An arginine set among acidic residues marks the site studied here, on a thiamine-phosphate synthase ThiN domain-containing protein from Nitrososphaerota incertae sedis. Its loop lies beside hydrophobic strand residues and helices bearing both charges. The binder is an antibody Fv. All structures, and every gain, loss or lack of effect, are computed estimates rather than measurements.

Target sequence: MMGLRHLRRPGLGRRGMSRSEAPWFGASRHVANAVLTAMKFDPRIRSAMNLRYDKRLIEAAEKLGWTVSFYDRREEPEEIKRLEGRTVPWGIEVAVRRVGGRVPDLVYHLGDWGKEPMTLVFGRDSMDVVDKVRRLVAEASR

Starting Fv: VH: EVQLQQSGPELVKPGASVKVSCKASGYTFTDDDIYWVKQNHGESLEWIAYIEPRADRSFYNQKFQGKATVTLDKSSSTAFMHLNSLTSEDSAVYYCARKSKRHFFWGQGTLVTVSA VL: QAVVTQESALTTSPGETVTLTCRSSTGSGAALAFANWVQEKPDHLFSGLIGVYSSRLPGVPARFSGSLTGDKAVLTITGAQTEDEAIYFCALTYGNRFVFGGGTKLTVL

Binder residues are labelled HC (heavy chain) or LC (light chain) and numbered sequentially along each chain; unlabelled residues are the target's. The starting Fv is the initial working design.

With leucine in place of HC Ala55, arginine in place of LC Tyr94 and lysine in place of LC Gly95, the first design scores far below the start. It has no reliable pose. Originally, HC Ala55 in CDR-H2 grazes Leu110, while in CDR-L3, LC Tyr94 rests on Val99 and LC Gly95 shares a main-chain hydrogen bond with Arg98. Added positive charge may suit that basic helix poorly.

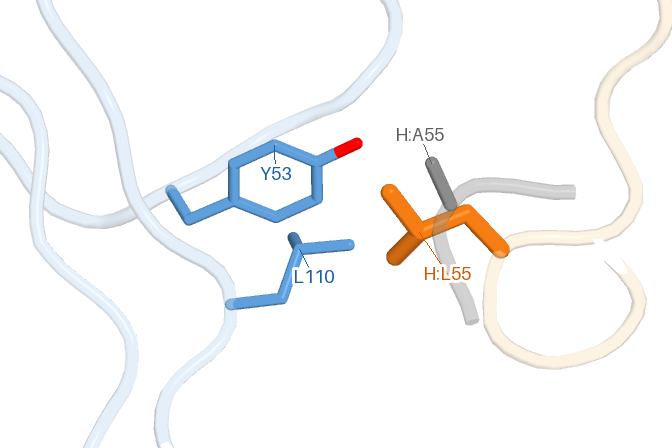
Leucine in place of HC Ala55, overlaid on the earlier pose near Tyr53 and Leu110, with the old side chain gray, the new one orange and target residues blue. In every panel, a dashed line is a polar contact in that particular model; the text follows the consensus of the predictions, so the two can differ.

Glutamine in place of HC Asp32, with phenylalanine in place of both HC Arg57 and LC Tyr53, is predicted to diminish binding sharply. The placement becomes uncertain. Phenylalanine can reproduce neither the salt bridge from HC Arg57 to Glu62 nor the hydrogen bond from LC Tyr53, in CDR-L2, to Glu75.

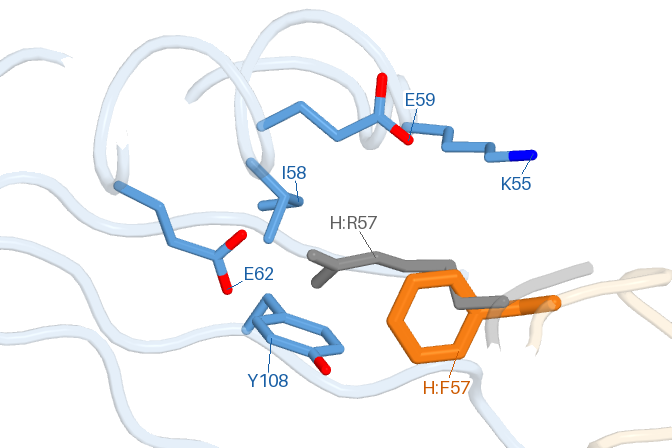
Phenylalanine in place of HC Arg57, overlaid on the earlier pose near Lys55, Ile58 and Glu62.

The modelled interaction gets weaker with glycine in place of HC Asp32, phenylalanine in place of HC Tyr50 and glutamate in place of LC Ser28. The CDR-L1 serine's hydrogen bond to the Gly100 backbone disappears, as does the light touch of HC Tyr50 on Phe70. HC Arg54 also loses its bond to the Leu110 backbone, and a new one from HC Arg57 to Tyr108 apparently fails to compensate.

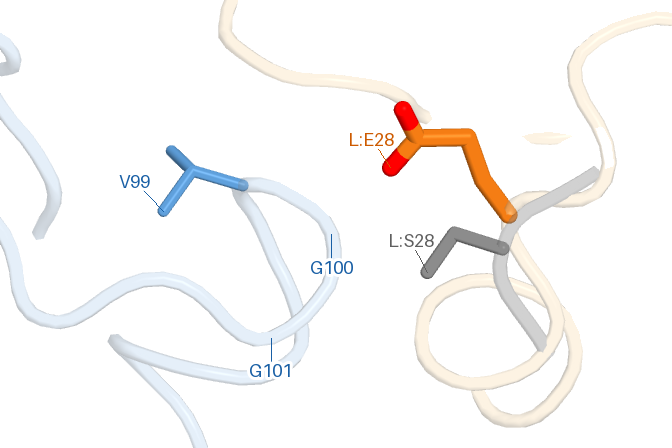
Glutamate in place of LC Ser28, near Val99 and Gly100.

A design with phenylalanine in place of HC Arg102, valine in place of LC Ala30 and tyrosine in place of LC Phe34 scores far below the working design. No dependable pose emerges. In CDR-H3, HC Arg102 normally lies along Glu75 and hydrogen-bonds to its backbone, which a phenyl ring cannot do. The larger CDR-L1 residues may also crowd the helix around Arg97.

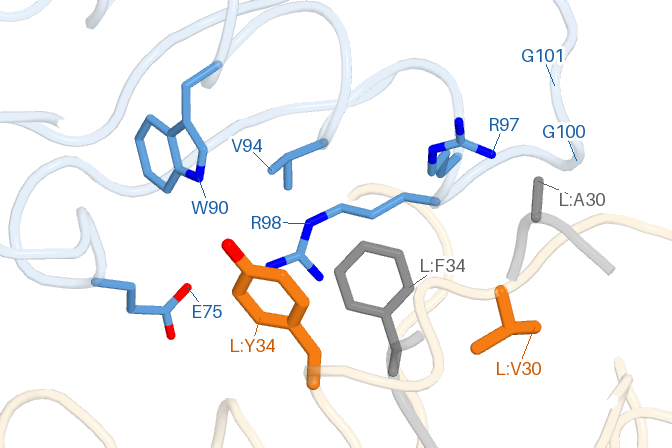
Tyrosine in place of LC Phe34 and valine in place of LC Ala30, near Val94, Arg97 and Arg98.

Tyrosine in place of both HC Asp32 and HC Lys101, glutamine in place of LC Ser28 and asparagine in place of LC Ala30 are together predicted to be very damaging. The HC positions border Arg74 and the LC positions Gly100. Every side chain grows, but without a trustworthy pose, crowding is only a guess.

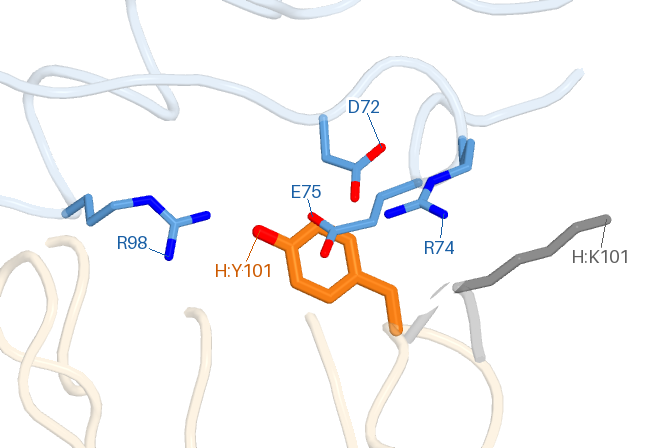
Tyrosine in place of HC Lys101, overlaid on the earlier pose near Arg74 and Glu75.

Tyrosine in place of HC Asp31, leucine in place of HC Arg57 and tryptophan in place of LC Asn96 are together predicted to boost binding. HC Leu57 gives up the Glu62 salt bridge but packs against Lys55, Ile58 and Glu59. Where the CDR-L3 asparagine only brushed the surface, LC Trp96 covers Glu62, Val68 and Phe70. HC Tyr31, in CDR-H1, keeps its backbone bond to Arg74, which gains a salt bridge from HC Asp33. Covering hydrophobic surface plausibly repays the lost Glu62 pairing. This becomes the working design.

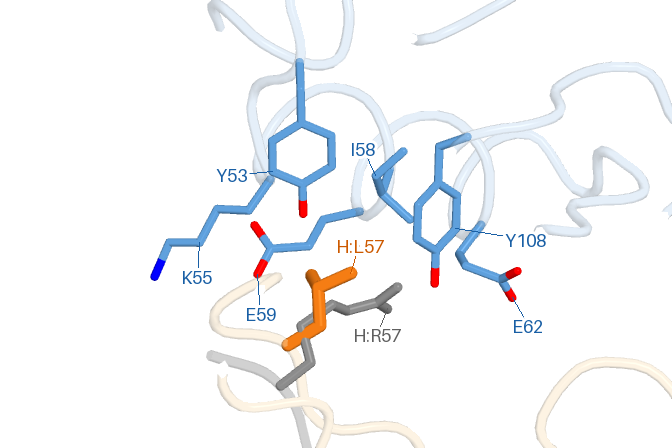
Leucine in place of HC Arg57, near Lys55, Ile58, Glu59 and Glu62.

Glutamate in place of HC Asp56, tyrosine in place of HC Phe59 and lysine in place of LC Gly95 make the modelled interaction weaker. HC Glu56 keeps the salt bridge to Lys55 but not the packing, and HC Tyr59 stays peripheral. LC Lys95 pairs with Glu62, yet CDR-L3 loses its hydrogen bonds to the backbones of Arg98 and Val99, perhaps a poor exchange.

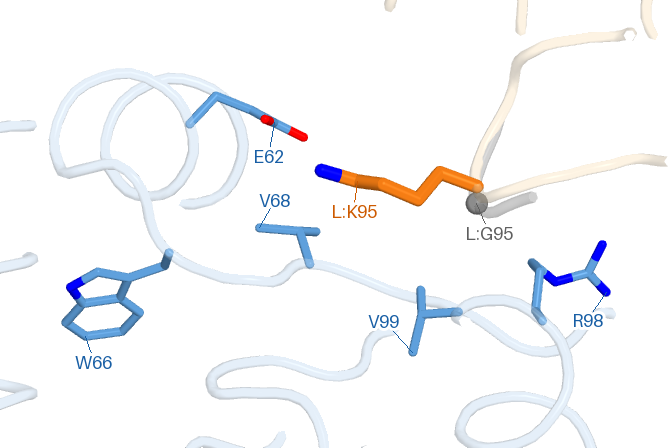
Lysine in place of LC Gly95, near Glu62, Arg98 and Val99.

With tryptophan in place of HC Leu57, tyrosine in place of HC Lys99, methionine in place of HC Arg102 and isoleucine in place of LC Tyr94, predicted binding falls steeply. The pose is unresolved. These changes remove both positive side chains that hold Glu75, including the salt bridge from HC Lys99, and alter the residues packed against Ile58 and Val99.

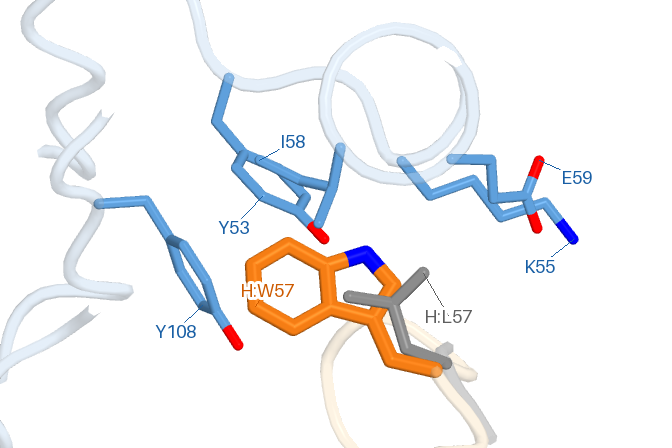
Tryptophan in place of HC Leu57, overlaid on the earlier pose near Lys55, Ile58 and Tyr108.

Glutamine in place of HC Glu52, valine in place of HC Ala55, aspartate in place of LC Ala31 and glutamine in place of LC Phe34 give a design that scores above the working design. HC Gln52 retains a hydrogen bond to Tyr108 and adds packing on Leu110, while HC Val55 extends its packing from Leu110 to Tyr53 and Pro117. LC Asp31 settles against Arg97, although LC Gln34 surrenders the phenylalanine's packing along that helix. A fuller, uncharged surface around Leu110 may explain the gain. All these changes are carried forward.

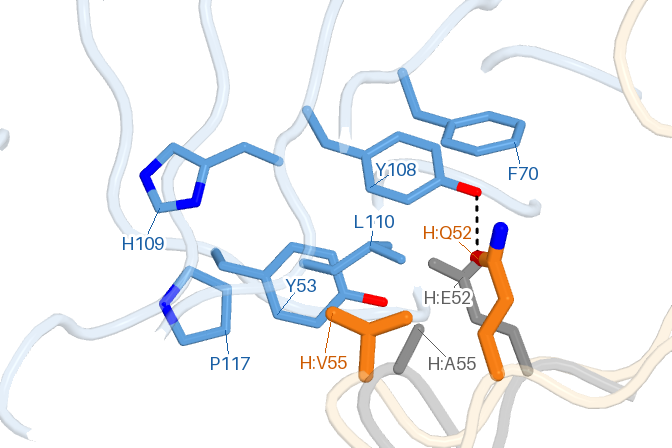
Valine in place of HC Ala55 and glutamine in place of HC Glu52, near Tyr53, Tyr108, Leu110 and Pro117.

Glutamate in place of HC Tyr31, aspartate in place of HC Lys101 and tryptophan in place of LC Gly95 are predicted to be highly damaging. No convincing pose is found. The new acids might complement Arg74, which the old residues touch, but its neighbours Asp72 and Glu75 could repel them. Tryptophan also adds bulk where the glycine's main chain meets Arg98.

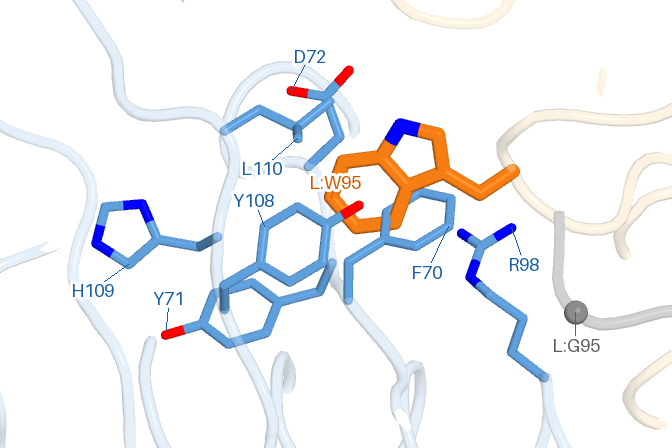
Tryptophan in place of LC Gly95, overlaid on the earlier pose near Phe70, Arg98 and Tyr108.

The modelled interaction gets stronger with glutamine in place of both HC Arg54 and LC Gly29, and leucine in place of LC Phe98. HC Arg54 had paired with Asp72 but sat close to the like-charged Arg74. Glutamine gives up both, keeps the Leu110 packing and the bond to the Gly111 backbone, and adds packing on Trp113. LC Tyr53 gains a hydrogen bond to Trp90. The LC changes themselves make little or no contact, so relief of repulsion is a plausible cause. This is now the working design.

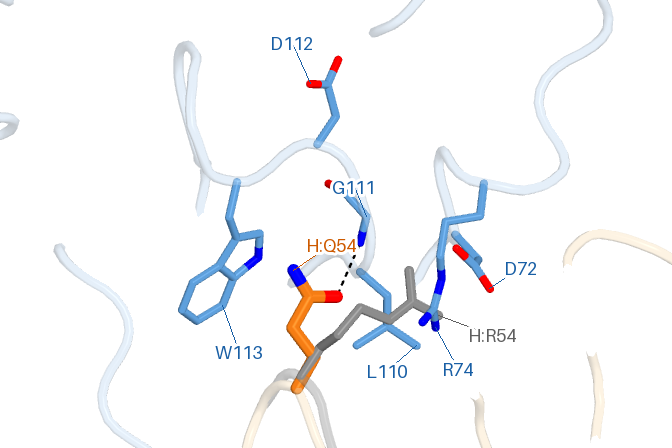
Glutamine in place of HC Arg54, near Asp72, Arg74, Leu110, Gly111 and Trp113.

A design with valine in place of HC Arg102, arginine in place of LC Tyr94 and proline in place of LC Gly95 scores far below it. LC Pro95 still bonds to Arg98 and adds packing, and LC Arg94 stays marginal. However, Glu75 loses hydrogen bonds from HC Arg102 and from LC Gln34, which had come to engage it, and HC Lys99 approaches the like-charged Arg98.

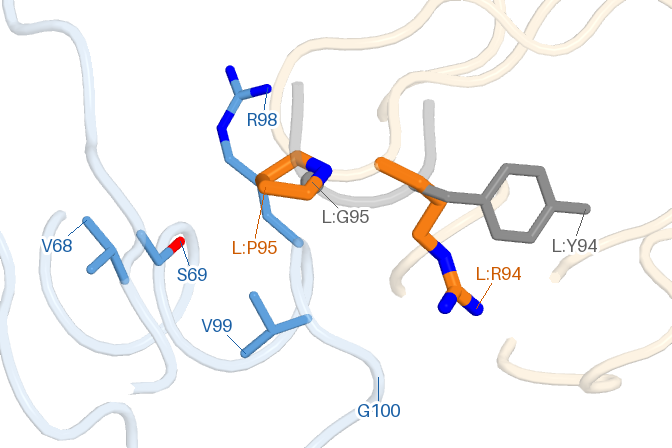
Proline in place of LC Gly95 and arginine in place of LC Tyr94, near Arg98 and Val99.

Aspartate in place of HC Arg102, leucine in place of LC Asp31 and glutamine in place of LC Thr93 are predicted to diminish binding. HC Asp102, short and negative, hardly reaches Glu75, and the LC Gln34 bond is again lost. LC Leu31 loosens from Arg97, while LC Gln93 only skims Arg98, as threonine did.

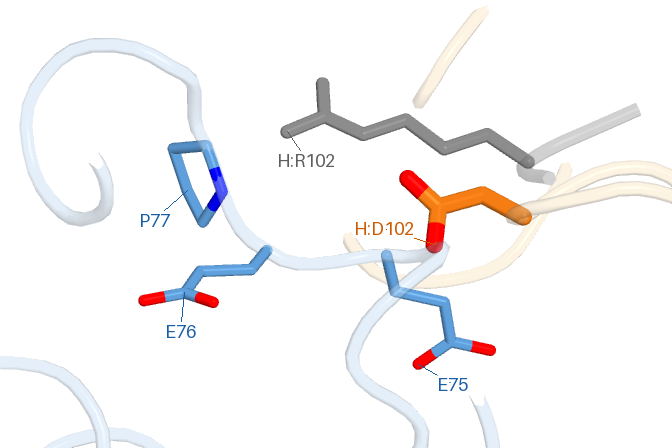
Aspartate in place of HC Arg102, near Glu75, Glu76 and Pro77.

Isoleucine in place of HC Gln52, arginine in place of HC Gln54 and phenylalanine in place of LC Gln34 make the modelled interaction much weaker. The pose cannot be trusted. Isoleucine cannot hydrogen-bond to Tyr108, and the two restored starting residues would return positive charge near Arg74 and remove a bond to Glu75.

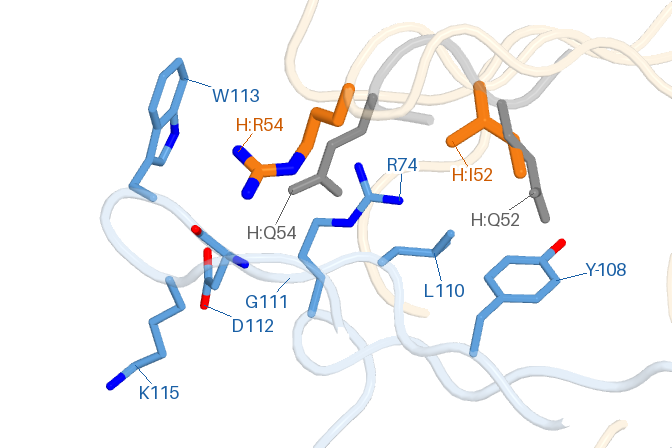
Arginine in place of HC Gln54 and isoleucine in place of HC Gln52, near Arg74, Tyr108 and Leu110.

Predicted binding drops sharply with tyrosine in place of HC Asp56, valine in place of HC Leu57 and glutamine in place of LC Thr93. HC Tyr56 leans on Lys55 without a salt bridge, and the shorter HC Val57 keeps Ile58 but loses Lys55 and Tyr108. LC Gln93 makes no lasting contact, and contacts with Phe70 and Glu75 lapse elsewhere.

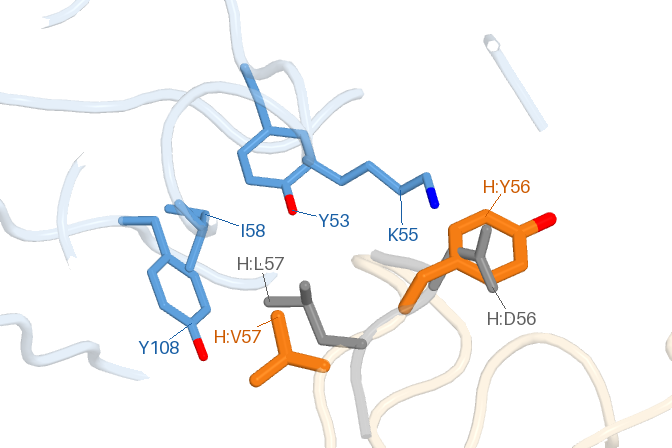
Valine in place of HC Leu57 and tyrosine in place of HC Asp56, near Lys55, Ile58 and Tyr108.

Lysine in place of HC Arg102, leucine in place of LC Asp31 and asparagine in place of LC Trp96 are predicted to be severely damaging. Lysine keeps the charge but loses the bond to the Glu75 backbone, suggesting that charge alone is insufficient. LC Leu31 leaves Arg97, and LC Asn96 forfeits the tryptophan's packing on Glu62, Val68 and Phe70 and its hydrogen bond to Tyr108.

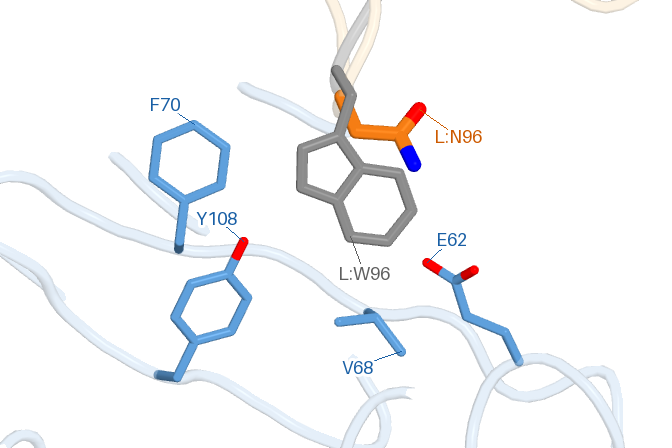
Asparagine in place of LC Trp96, near Glu62, Val68, Phe70 and Tyr108.

With arginine in place of HC Asp56, methionine in place of HC Leu57 and aspartate in place of LC Tyr94, the design scores far below the working design. The binder shifts. HC Arg56 pairs with Glu62 instead of Lys55, which probably repels it. HC Met57 leaves Ile58, HC Gln52 releases Tyr108, and LC Asp94 merely grazes Arg97.

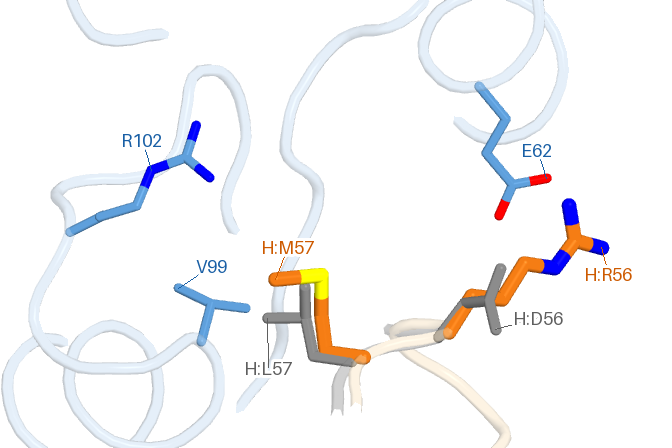
Methionine in place of HC Leu57 and arginine in place of HC Asp56, with the old binder overlaid on the new pose near Glu62, Val99 and the target's Arg102.

The best design is thus the one that introduced HC Gln54. It scores far above the start and has a confidently modelled interface. It carries HC Tyr31, Gln52, Gln54, Val55 and Leu57, with LC Gln29, Asp31, Gln34, Trp96 and Leu98.

Final Fv: VH: EVQLQQSGPELVKPGASVKVSCKASGYTFTYDDIYWVKQNHGESLEWIAYIQPQVDLSFYNQKFQGKATVTLDKSSSTAFMHLNSLTSEDSAVYYCARKSKRHFFWGQGTLVTVSA VL: QAVVTQESALTTSPGETVTLTCRSSTGSQADLAQANWVQEKPDHLFSGLIGVYSSRLPGVPARFSGSLTGDKAVLTITGAQTEDEAIYFCALTYGWRLVFGGGTKLTVL

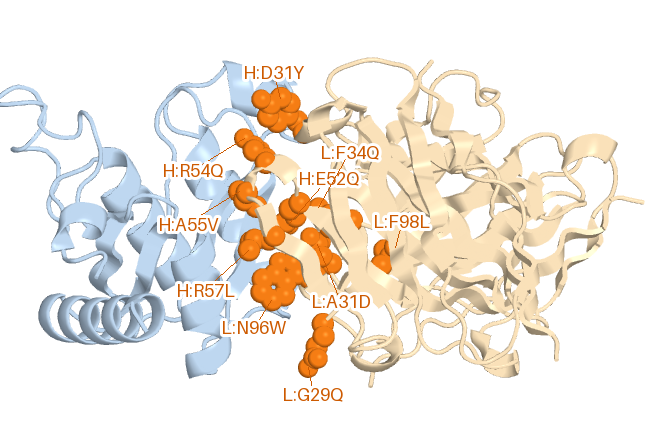
The final complex, with the target pale blue, the binder pale orange and side chains that differ from the start as orange spheres.

Because changes always came in groups, no position's contribution is isolated. Overall, the predictions favor covering the target's hydrophobic surface with well-sized side chains: tryptophan at LC 96 over Val68 and Phe70, leucine at HC 57 against Ile58, and valine at HC 55 on Tyr53 and Leu110. Beside these, they favor neutral glutamines at HC 52 and HC 54, hydrogen-bonded to Tyr108 and the Gly111 backbone.

Among the polar contacts, the predictions favor HC Asp56 for Lys55, HC Asp33 for Arg74, HC Lys99, HC Arg102 and LC Gln34 around Glu75, and glycine at LC 95 against the Arg98 backbone. They argue against positive charge facing Arg74 or Lys55, shrinking LC Trp96, and replacing HC Arg102, HC Asp56 or LC Gly95, even where the replacement forms a new salt bridge.